# Fitting a minibinder to a lysine-rich helical surface

A valine on a helix crowded with lysines gave this site its character: a small nonpolar side chain in strongly charged surroundings. It belonged to the target, a dehydrogenase E1 component domain-containing protein, whose sequence here may represent a single domain.

Target sequence: MKNLKKKLINFELVVKKVYEKGKIKAPIHLSGGNEEHLIKIFKKIKKNDWVISNWRSHYHALLHGIPEKKVLREILKGKSMSLNFKEHKFIASSIVGGGIPIGLGIGLAIKRKKQKNKVFIFVGDMTFETGIFYECYKYAKNHNLPVKFIIEDNGLSTNTPTKKTWKIISKKPKDIIYYKYKRQFPHHGTGSWVLF

Starting minibinder, 80 residues: GHMKITRFRDKDGNRMIIIEFITKKGILVIIMFFIYADGTANKYIIQLDKKGRLLKVTYIAFDKNGNIADEFVEKFHHHH

This is the structural model for those sequences.
């Protein structure tokens, strides 16, 4: 865990340095502070499972086994918010909540084909998606779809989930994983370091 | 030109070394070298032109014996 955590942090530091010094004029949302949560979650995600990610997707792609060189190349070409590696069963959407219907569609196909793999849908800033998330969660549950939702709460959302929504998703759900984290700065070194 | 060196060591024995310099042709070279406590390492070499546009990225991974375990080079083409 600690070596993998540091490799994730260092990958984002390389990206950050290039975006800052390289004057890349493309939007980017760097991951940070959720490394340990994601490492634990991805122990339960197999390579033949689908990962549906969001605009903060670098850790999801790396942890799903997409080669670093493929991930880095797309990021440096300015495609950080829309990483797409379908051959690795990985899709990210830059539209808030846009991955949820995509993941449901894949889950339906898996069930119809009687395949054993699953779909893991990562939802950040879920307060914007309360309506669509709730309806899609209810649909997935009622049809026993092989879909799991991971809710990533970084505390920066402009909206908060309703107590009603949290009561529904917190009652013994096998389909939902929730964690809260706070973005953290990189470690200070023994010399001069650039803090992010 | 001038060379900027930044060094960091964490409590677990992992090290980071960042070297930045500008060549006579005005290319900014950034070397980011990560050395892990288990003896493995990764190295990134980033080259930017005078306008700050990305020219080349080199990645080299080293195993605990110092041998190259992986590498790639990506070049970026700009019309100007």
């Amino acid at each position: 865990m600690k070596n993998l955590k540091k490799k994730l942090i260092n990958f984002e530091l390389v990206v950050k340095k290039v975006y800052e010094k390289g004057k890349i004029k493309a939007p980017i949302h760097l991951s940070g502070g959720n490394e340990e949560h994601l490492i634990k979650i991805f122990k339960k995600i197999k390579k033949n499972d689908w990962v549906i990610s969001n605009w903060r997707s670098h850790y999801h792609a790396l942890l799903h086994g997409i080669p670093e060189k493929k991930v880095l190349r797309e990021i440096l070409k300015g495609k950080s918010m829309s990483l797409n590696f379908k051959e690795h069963k990985f899709i990210a959407s830059s539209i808030v909540g846009g991955g949820i219907p995509i993941g449901l569609g894949i889950g339906l196909a898996i069930k119809r084909k009687k395949q054993k793999n699953k779909v893991f849908i990562f939802v950040g800033d879920m307060t914007f998606e309360t309506g669509i998330f709730y309806e899609c969660y209810k649909y997935a549950k009622n049809h026993n779809l092989p879909v799991k939702f991971i809710i990533e709460d970084n505390g920066l959302s402009t909206n908060t989930p309703t107590k009603k929504t949290w009561k529904i998703i917190s009652k013994k759900p096998k389909d939902i994983i929730y964690y809260k984290y706070k973005r953290q700065f990189p470690h200070h070194g023994t010399g001069s370091w650039v803090l992010f | 030109g001038h060379m900027k060196i930044t060094r960091f060591r964490d409590k677990d024995g992992n090290r980071m070394i960042i070297i930045e310099f500008i060549t006579k042709k005005g290319i900014l070279v950034i070397i980011m070298f990560f050395i892990y406590a288990d003896g493995t390492a990764n190295k990134y070499i980033i080259q930017l032109d005078k306008k700050g546009r990305l020219l080349k990225v080199t990645y080299i991974a080293f195993d605990k014996n110092g041998n190259i375990a992986d590498e790639f080079v990506e070049k970026f083409h700009h019309h100007h």

That valine, target Val14, lay against binder Met32, Phe34 and Tyr44. The binder's strands spanned its helix and a second helical stretch, from target Glu68 to Lys77. All structures and binding outcomes described here were computational estimates, and none was measured.

Each trial mutated the binder's parent sequence, meaning the best design up to that point, and was compared with it.

## 1. Methionine 32 to arginine and leucine 54 to arginine

Changing methionine 32 to arginine and leucine 54 to arginine greatly reduced predicted binding. Met32, on strand 3, had rested against target Leu13, Val14 and Lys17, while the loop residue Leu54 had met target Val18 and Leu76. The variant could not be placed reliably. Putting charges against these largely nonpolar patches was probably costly, although neither mutation could be blamed alone. Both were discarded.

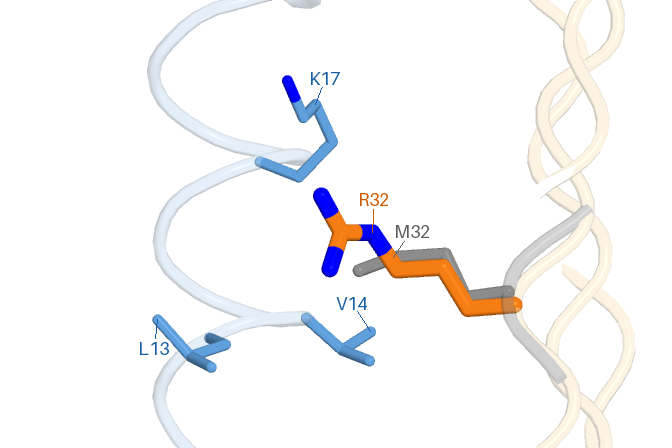
Methionine 32 to arginine, with the old side chain in gray, the new one in orange, and target Leu13, Val14 and Lys17 in blue. These views use one predicted model apiece and draw its polar contacts as dashes; only those that persist from model to model count as bonds in the text.

## 2. Tyrosine 59 to arginine

With tyrosine 59 mutated to arginine, the modelled interaction became much weaker. The tyrosine, on strand 5, had lain against target Glu68. Arginine might seem a natural partner for that acid, but no dependable binding arrangement emerged. Loss of the ring, or repulsion from neighbouring target Lys69, may have outweighed any attraction, and Tyr59 stayed.

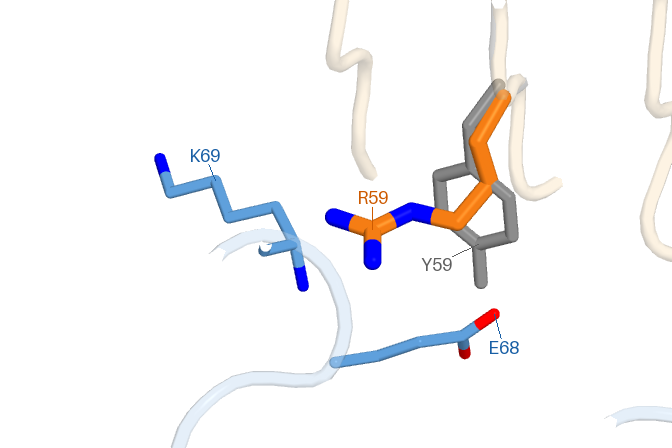
Tyrosine 59 to arginine, overlaid on the parent pose beside target Glu68 and Lys69.

## 3. Aspartate 38 to asparagine

Predicted binding fell sharply on changing aspartate 38 to asparagine. This loop aspartate had hydrogen-bonded to target Asn3, whereas the variant's position on the target was uncertain. Asparagine has a similar size and can also form hydrogen bonds, so the negative charge probably mattered beside this lysine-rich helix. The aspartate was retained.

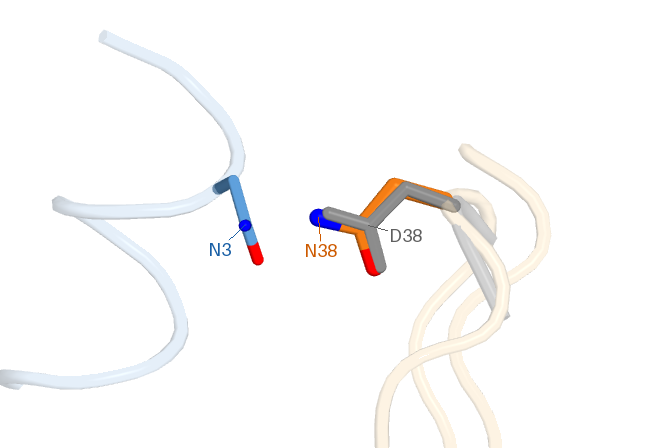
Aspartate 38 to asparagine, overlaid on the parent pose with target Asn3.

## 4. Aspartate 12 to phenylalanine

Mutating aspartate 12 to phenylalanine made the modelled interaction far weaker, and the change was dropped. Asp12 sat in a loop and only grazed target Lys2, and the variant yielded no trustworthy complex. So marginal a contact did not explain the loss, though a large hydrophobic ring may have suited this loop poorly.

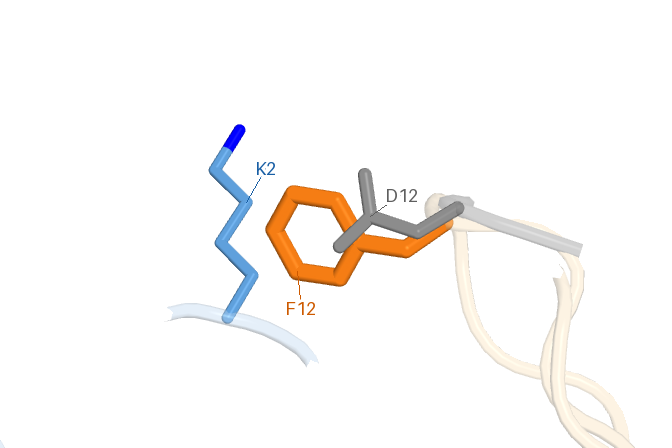
Aspartate 12 to phenylalanine, superimposed on the parent pose near target Lys2.

## 5. Methionine 32 to glutamine

Changing methionine 32 to glutamine left predicted binding essentially unchanged. Glutamine kept the contacts with target Val14 and Lys17 but not Leu13. Elsewhere, binder Asp70 came against target Lys69, and binder Phe76 left target Lys77. A neutral, flexible chain of similar length apparently could stand in for methionine, but it offered no advantage and Met32 remained.

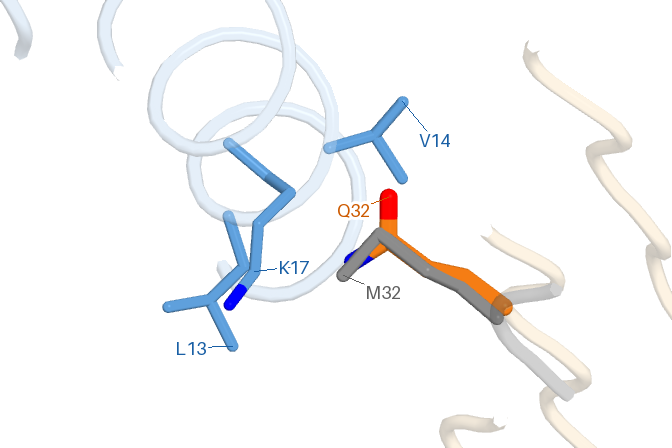
Methionine 32 to glutamine, with target Leu13, Val14 and Lys17.

## 6. Phenylalanine 8 to tyrosine

The mutation of phenylalanine 8 to tyrosine made little difference to the modelled interaction. Phe8, on strand 1, had no consistent target partner, and tyrosine merely brushed target Lys6. The added hydroxyl seemed to offer little at this fringe position, so the parent sequence stood.

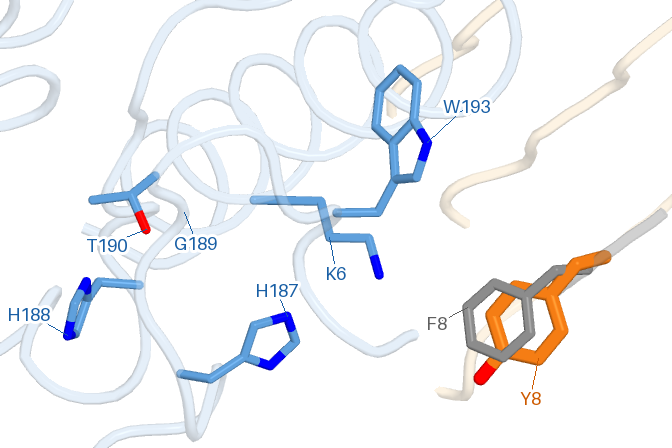
Phenylalanine 8 to tyrosine, with target Lys6, His187, His188, Gly189, Thr190 and Trp193.

## 7. Leucine 54 to phenylalanine

Changing leucine 54 to phenylalanine improved predicted binding. The ring preserved leucine's contacts with target Val18 and Leu76 and also reached Gly22 and Ile24 in the target's loop, although binder Phe76 lost touch with target Lys77. A larger nonpolar side chain plausibly filled the space between the helices and loop more completely. Phe54 entered the parent sequence.

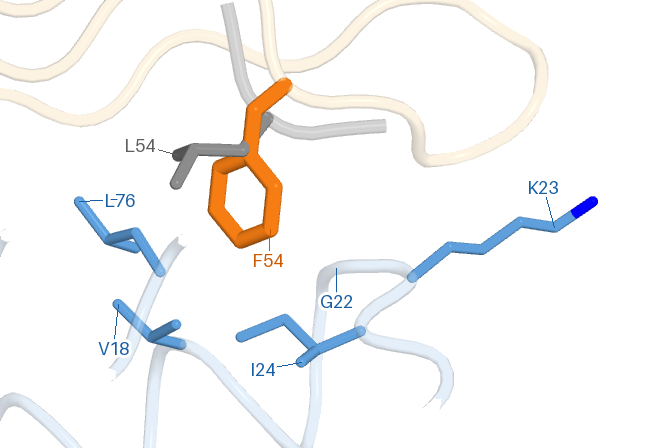
Leucine 54 to phenylalanine, among target Val18, Gly22, Lys23, Ile24 and Leu76.

## 8. Isoleucine 30 to arginine

When isoleucine 30 was changed to arginine, the modelled interaction weakened. On strand 3, isoleucine had leaned on target Lys17 and Lys21, whose long carbon chains offer nonpolar surface. Arginine still touched Lys17 and hydrogen-bonded to its backbone, but brought positive charge close to Lys21, which lost its salt bridge to binder Glu20. Target Arg73 also traded contact with binder Glu74 for binder Phe72. Repulsion probably outweighed the new hydrogen bond, and Ile30 was kept.

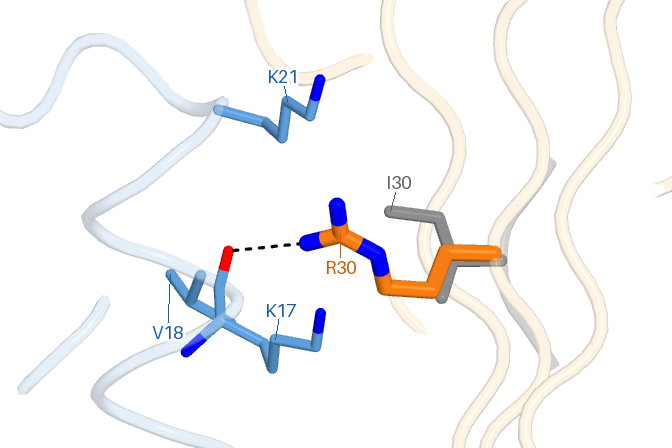
Isoleucine 30 to arginine, beside target Lys17, Val18 and Lys21.

## 9. Phenylalanine 34 to arginine

Mutating phenylalanine 34 to arginine severely reduced predicted binding. The ring had projected from strand 3 onto target Asn10 and Val14, and with arginine no convincing docking was found. A charged group was probably a poor substitute for an aromatic surface over the valine. The mutation was set aside.

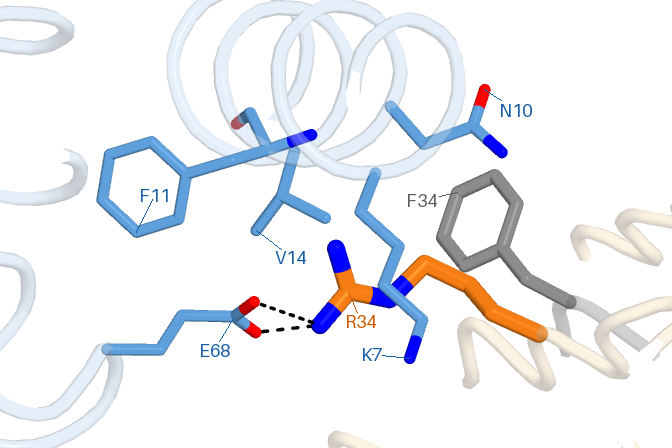
Phenylalanine 34 to arginine, with target Lys7, Asn10, Phe11, Val14 and Glu68.

## 10. Phenylalanine 8 to glutamate

With phenylalanine 8 changed to glutamate, the modelled interaction grew stronger. Neither side chain held a steady contact with the target, so direct contacts did not explain the gain. Longer-range attraction to the target's lysines was one possibility, consistent with neutral tyrosine having made little difference. Glu8 was carried forward alongside Phe54.

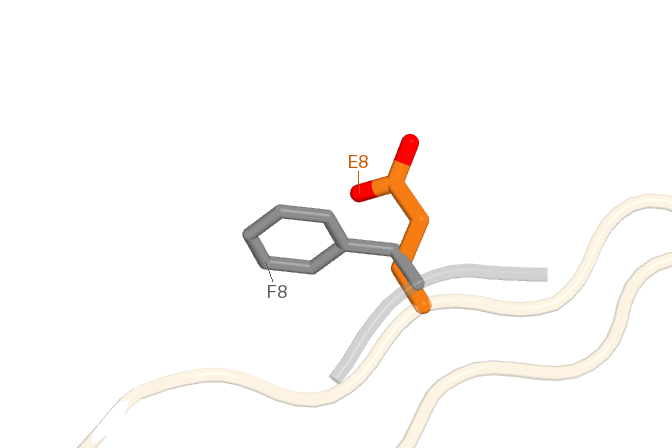
Phenylalanine 8 to glutamate, with no target residue near enough to be drawn.

## 11. Tyrosine 59 to lysine

Changing tyrosine 59 to lysine left predicted binding greatly reduced. In this parent, tyrosine touched target Glu68 and Lys69. Lysine formed a salt bridge with Glu68 but gave up Lys69, and binder Asp70 lost its own contact and salt bridge with that residue. Binder Tyr44 shifted its packing from target Leu72 to Glu68. As with arginine, a positive charge seemed unable to replace the ring, so Tyr59 was retained.

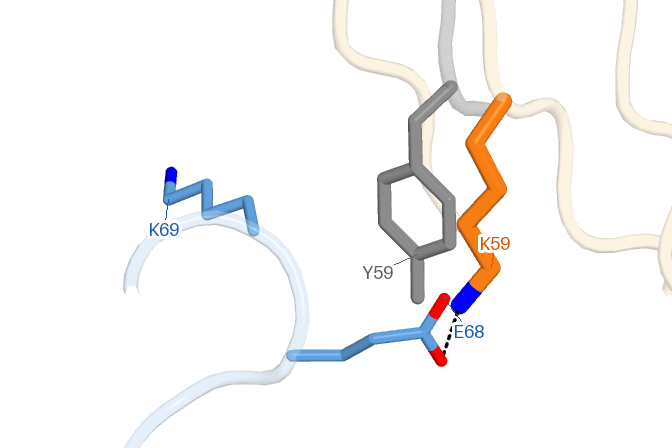
Tyrosine 59 to lysine, beside target Glu68 and Lys69.

## 12. Phenylalanine 34 to glutamine

The mutation of phenylalanine 34 to glutamine gave a much weaker modelled interaction and was not kept. The ring had covered target Asn10, Leu13 and Val14, whereas glutamine reached only Asn10, hydrogen-bonding to its backbone. Binder Met16 also met Asn10, but binder Met32 lost target Leu13 and binder Tyr59 lost target Glu68. The hydrogen bond apparently could not repay the missing nonpolar contact.

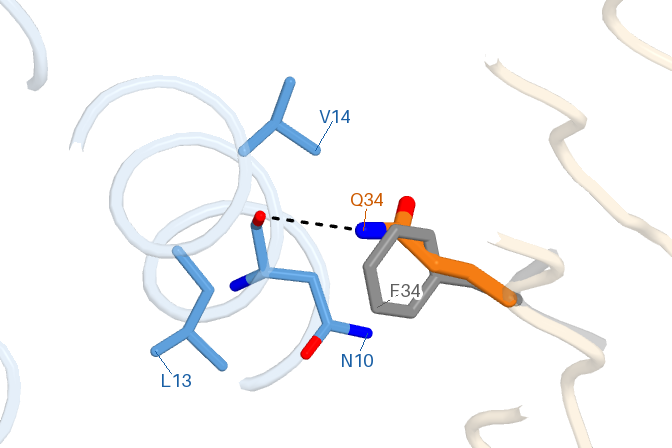
Phenylalanine 34 to glutamine, with target Asn10, Leu13 and Val14.

## 13. Tyrosine 36 to glutamate

After tyrosine 36 was mutated to glutamate, predicted binding dropped steeply. This strand 3 tyrosine had lain along target Lys6 and Lys7 while hydrogen-bonding to Asn10. Glutamate kept Lys6 and the hydrogen bond, but lost Lys7 and formed no salt bridge. Binder Met32, Tyr59 and Asp70 also lost packing against target Leu13, Glu68 and Lys69, respectively. The broad ring probably served better than a complementary charge, and Tyr36 stayed.

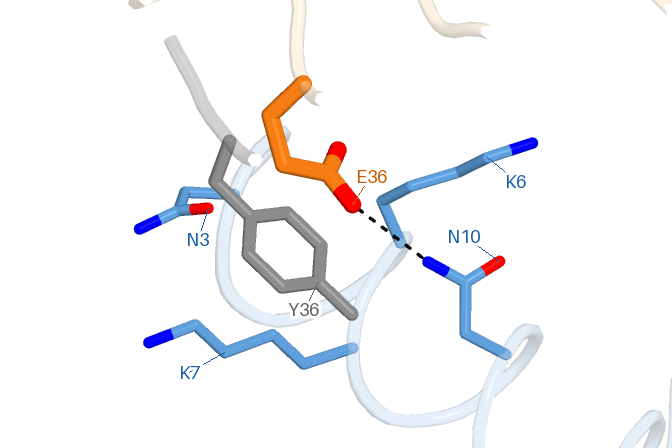
Tyrosine 36 to glutamate, with target Asn3, Lys6, Lys7 and Asn10.

## 14. Methionine 32 to isoleucine and tyrosine 44 to phenylalanine

Together, methionine 32 to isoleucine and tyrosine 44 to phenylalanine made the modelled interaction far weaker. Met32 had contacted target Leu13, Val14 and Lys17. Tyr44, on strand 4, had touched target Val14 and Leu72 and hydrogen-bonded to Glu68. The variant had no reliable placement. Isoleucine's branching, the missing hydroxyl or both could have been responsible, and neither mutation was adopted.

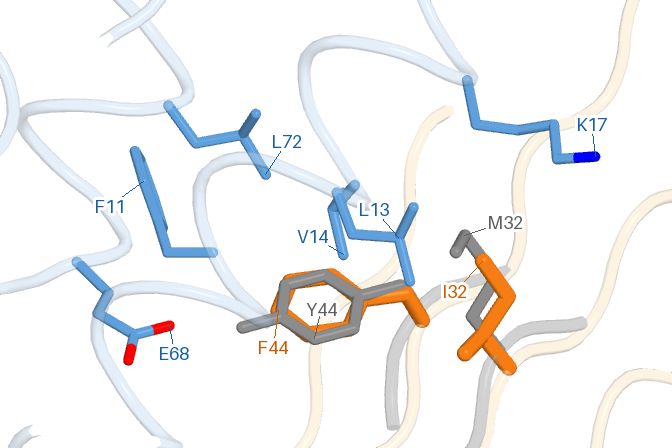
Tyrosine 44 to phenylalanine and methionine 32 to isoleucine, overlaid on the parent pose with target Phe11, Leu13, Val14, Lys17, Glu68 and Leu72.

## 15. Glycine 52 to arginine and phenylalanine 72 to leucine

Combining glycine 52 to arginine with phenylalanine 72 to leucine improved predicted binding. In its loop, Arg52 preserved glycine's backbone hydrogen bond to the backbone of target Lys23 and added contact with target Lys21. On strand 6, the new leucine still met target Lys69 and Arg73 but no longer reached the target's own Leu72.

Binder Asp38 also settled against target Asn3, while binder Asp12 lost a salt bridge with target Lys2. The added loop contact may have helped, but the effects could not be separated. Both mutations joined the parent sequence.

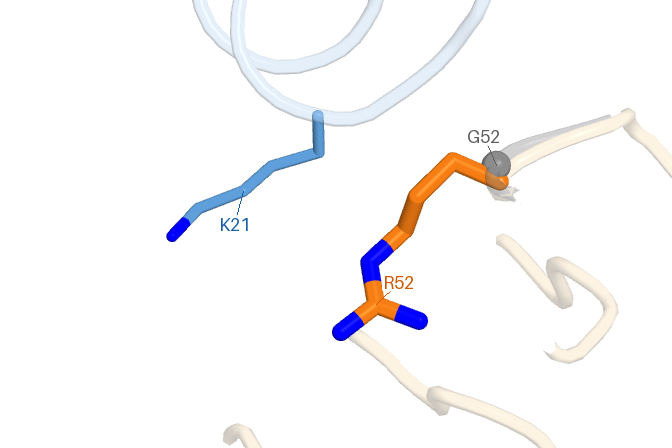
Glycine 52 to arginine, beside target Lys21.

## 16. Methionine 32 to tyrosine

Changing methionine 32 to tyrosine weakened the modelled interaction. Tyrosine touched target Leu13, Val14 and Lys17 just as methionine had, but binder Phe34 lost Leu13 and binder Glu20 lost its salt bridge with target Lys21. Since slender glutamine had been tolerated, the rigid ring may have crowded its neighbours. Met32 remained.

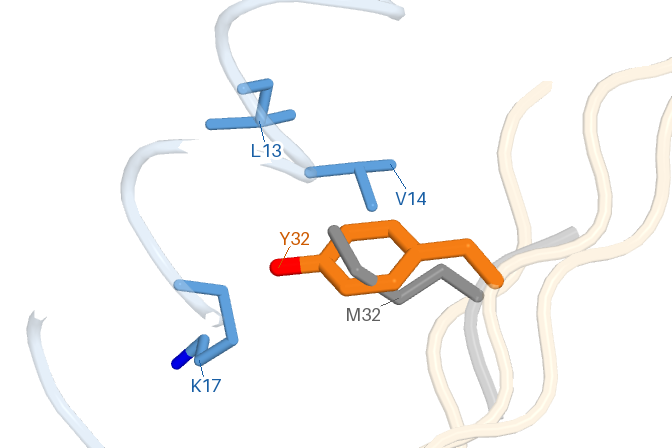
Methionine 32 to tyrosine, with target Leu13, Val14 and Lys17.

## 17. Phenylalanine 34 to asparagine

With phenylalanine 34 mutated to asparagine, predicted binding was reduced. Asparagine touched and hydrogen-bonded to target Asn10 but reached neither Leu13 nor Val14. The surroundings rearranged: binder Glu8 replaced Asp10 in the salt bridge to target Lys6, binder Met16 met target Leu13, and binder Met32 met target Asn10, while binder Ile30 and Met32 left target Lys17. As with arginine and glutamine, losing the nonpolar ring was the likely cost, and Phe34 was kept.

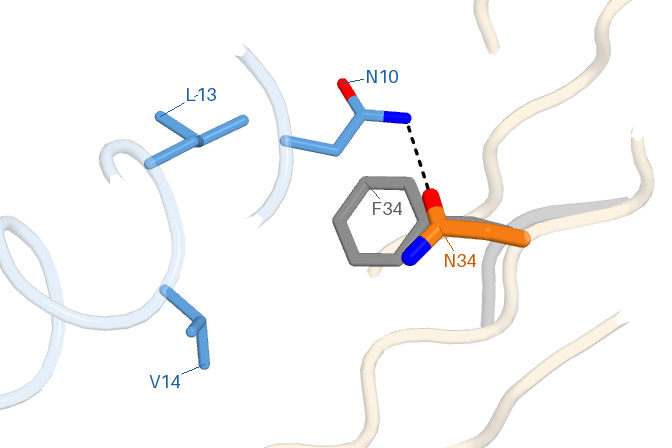
Phenylalanine 34 to asparagine, with target Asn10, Leu13 and Val14.

## 18. Aspartate 12 to glutamine

Mutating aspartate 12 to glutamine left the modelled interaction about as strong as before, so the parent sequence stood. Glutamine rested against target Lys2, which aspartate had only skimmed. Taken with the phenylalanine result, this suggested that the loop favored a polar residue without requiring a negative charge.

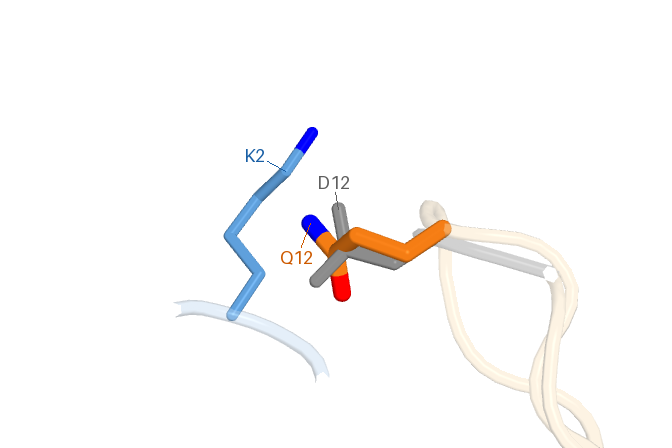
Aspartate 12 to glutamine, beside target Lys2.

## The final design and what the target favored

The best design was the parent sequence established in trial 15. It carried phenylalanine 8 to glutamate, glycine 52 to arginine, leucine 54 to phenylalanine and phenylalanine 72 to leucine. Its predicted binding was far better than that of the starting design, and its interface was modelled with confidence.

Final sequence: GHMKITRERDKDGNRMIIIEFITKKGILVIIMFFIYADGTANKYIIQLDKKRRFLKVTYIAFDKNGNIADELVEKFHHHH

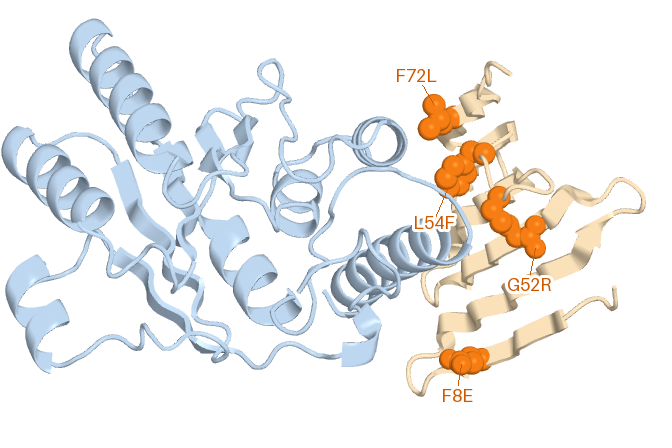
The whole final complex, with the target in pale blue, the binder in pale orange, and side chains that differ from the start as orange spheres.

The predictions favored a nonpolar centre over target Leu13, Val14 and Val18. On the binder, that meant phenylalanine at 34, a flexible neutral chain such as methionine at 32, and a large hydrophobic residue at 54 reaching toward target Ile24. Tyrosines at binder positions 36 and 59 were preferred even beside charged residues. Binder Tyr44 linked target Val14 and Glu68, although it was never tested alone.

Around that centre, the predictions favored acidic binder residues, most clearly Asp38, which in the final model hydrogen-bonded to target Asn3 and formed a salt bridge with target Lys7. Glu8 helped without a steady contact, and binder Asp10, Glu20, Asp70 and Glu74 paired with the target's positive charges. The models disfavored positive charge at binder positions 30 and 59, polar replacements at 34, and aromatic bulk at 12 or 32. Where an aromatic ring already lay across this surface, trading it for a new hydrogen bond or salt bridge reduced predicted binding.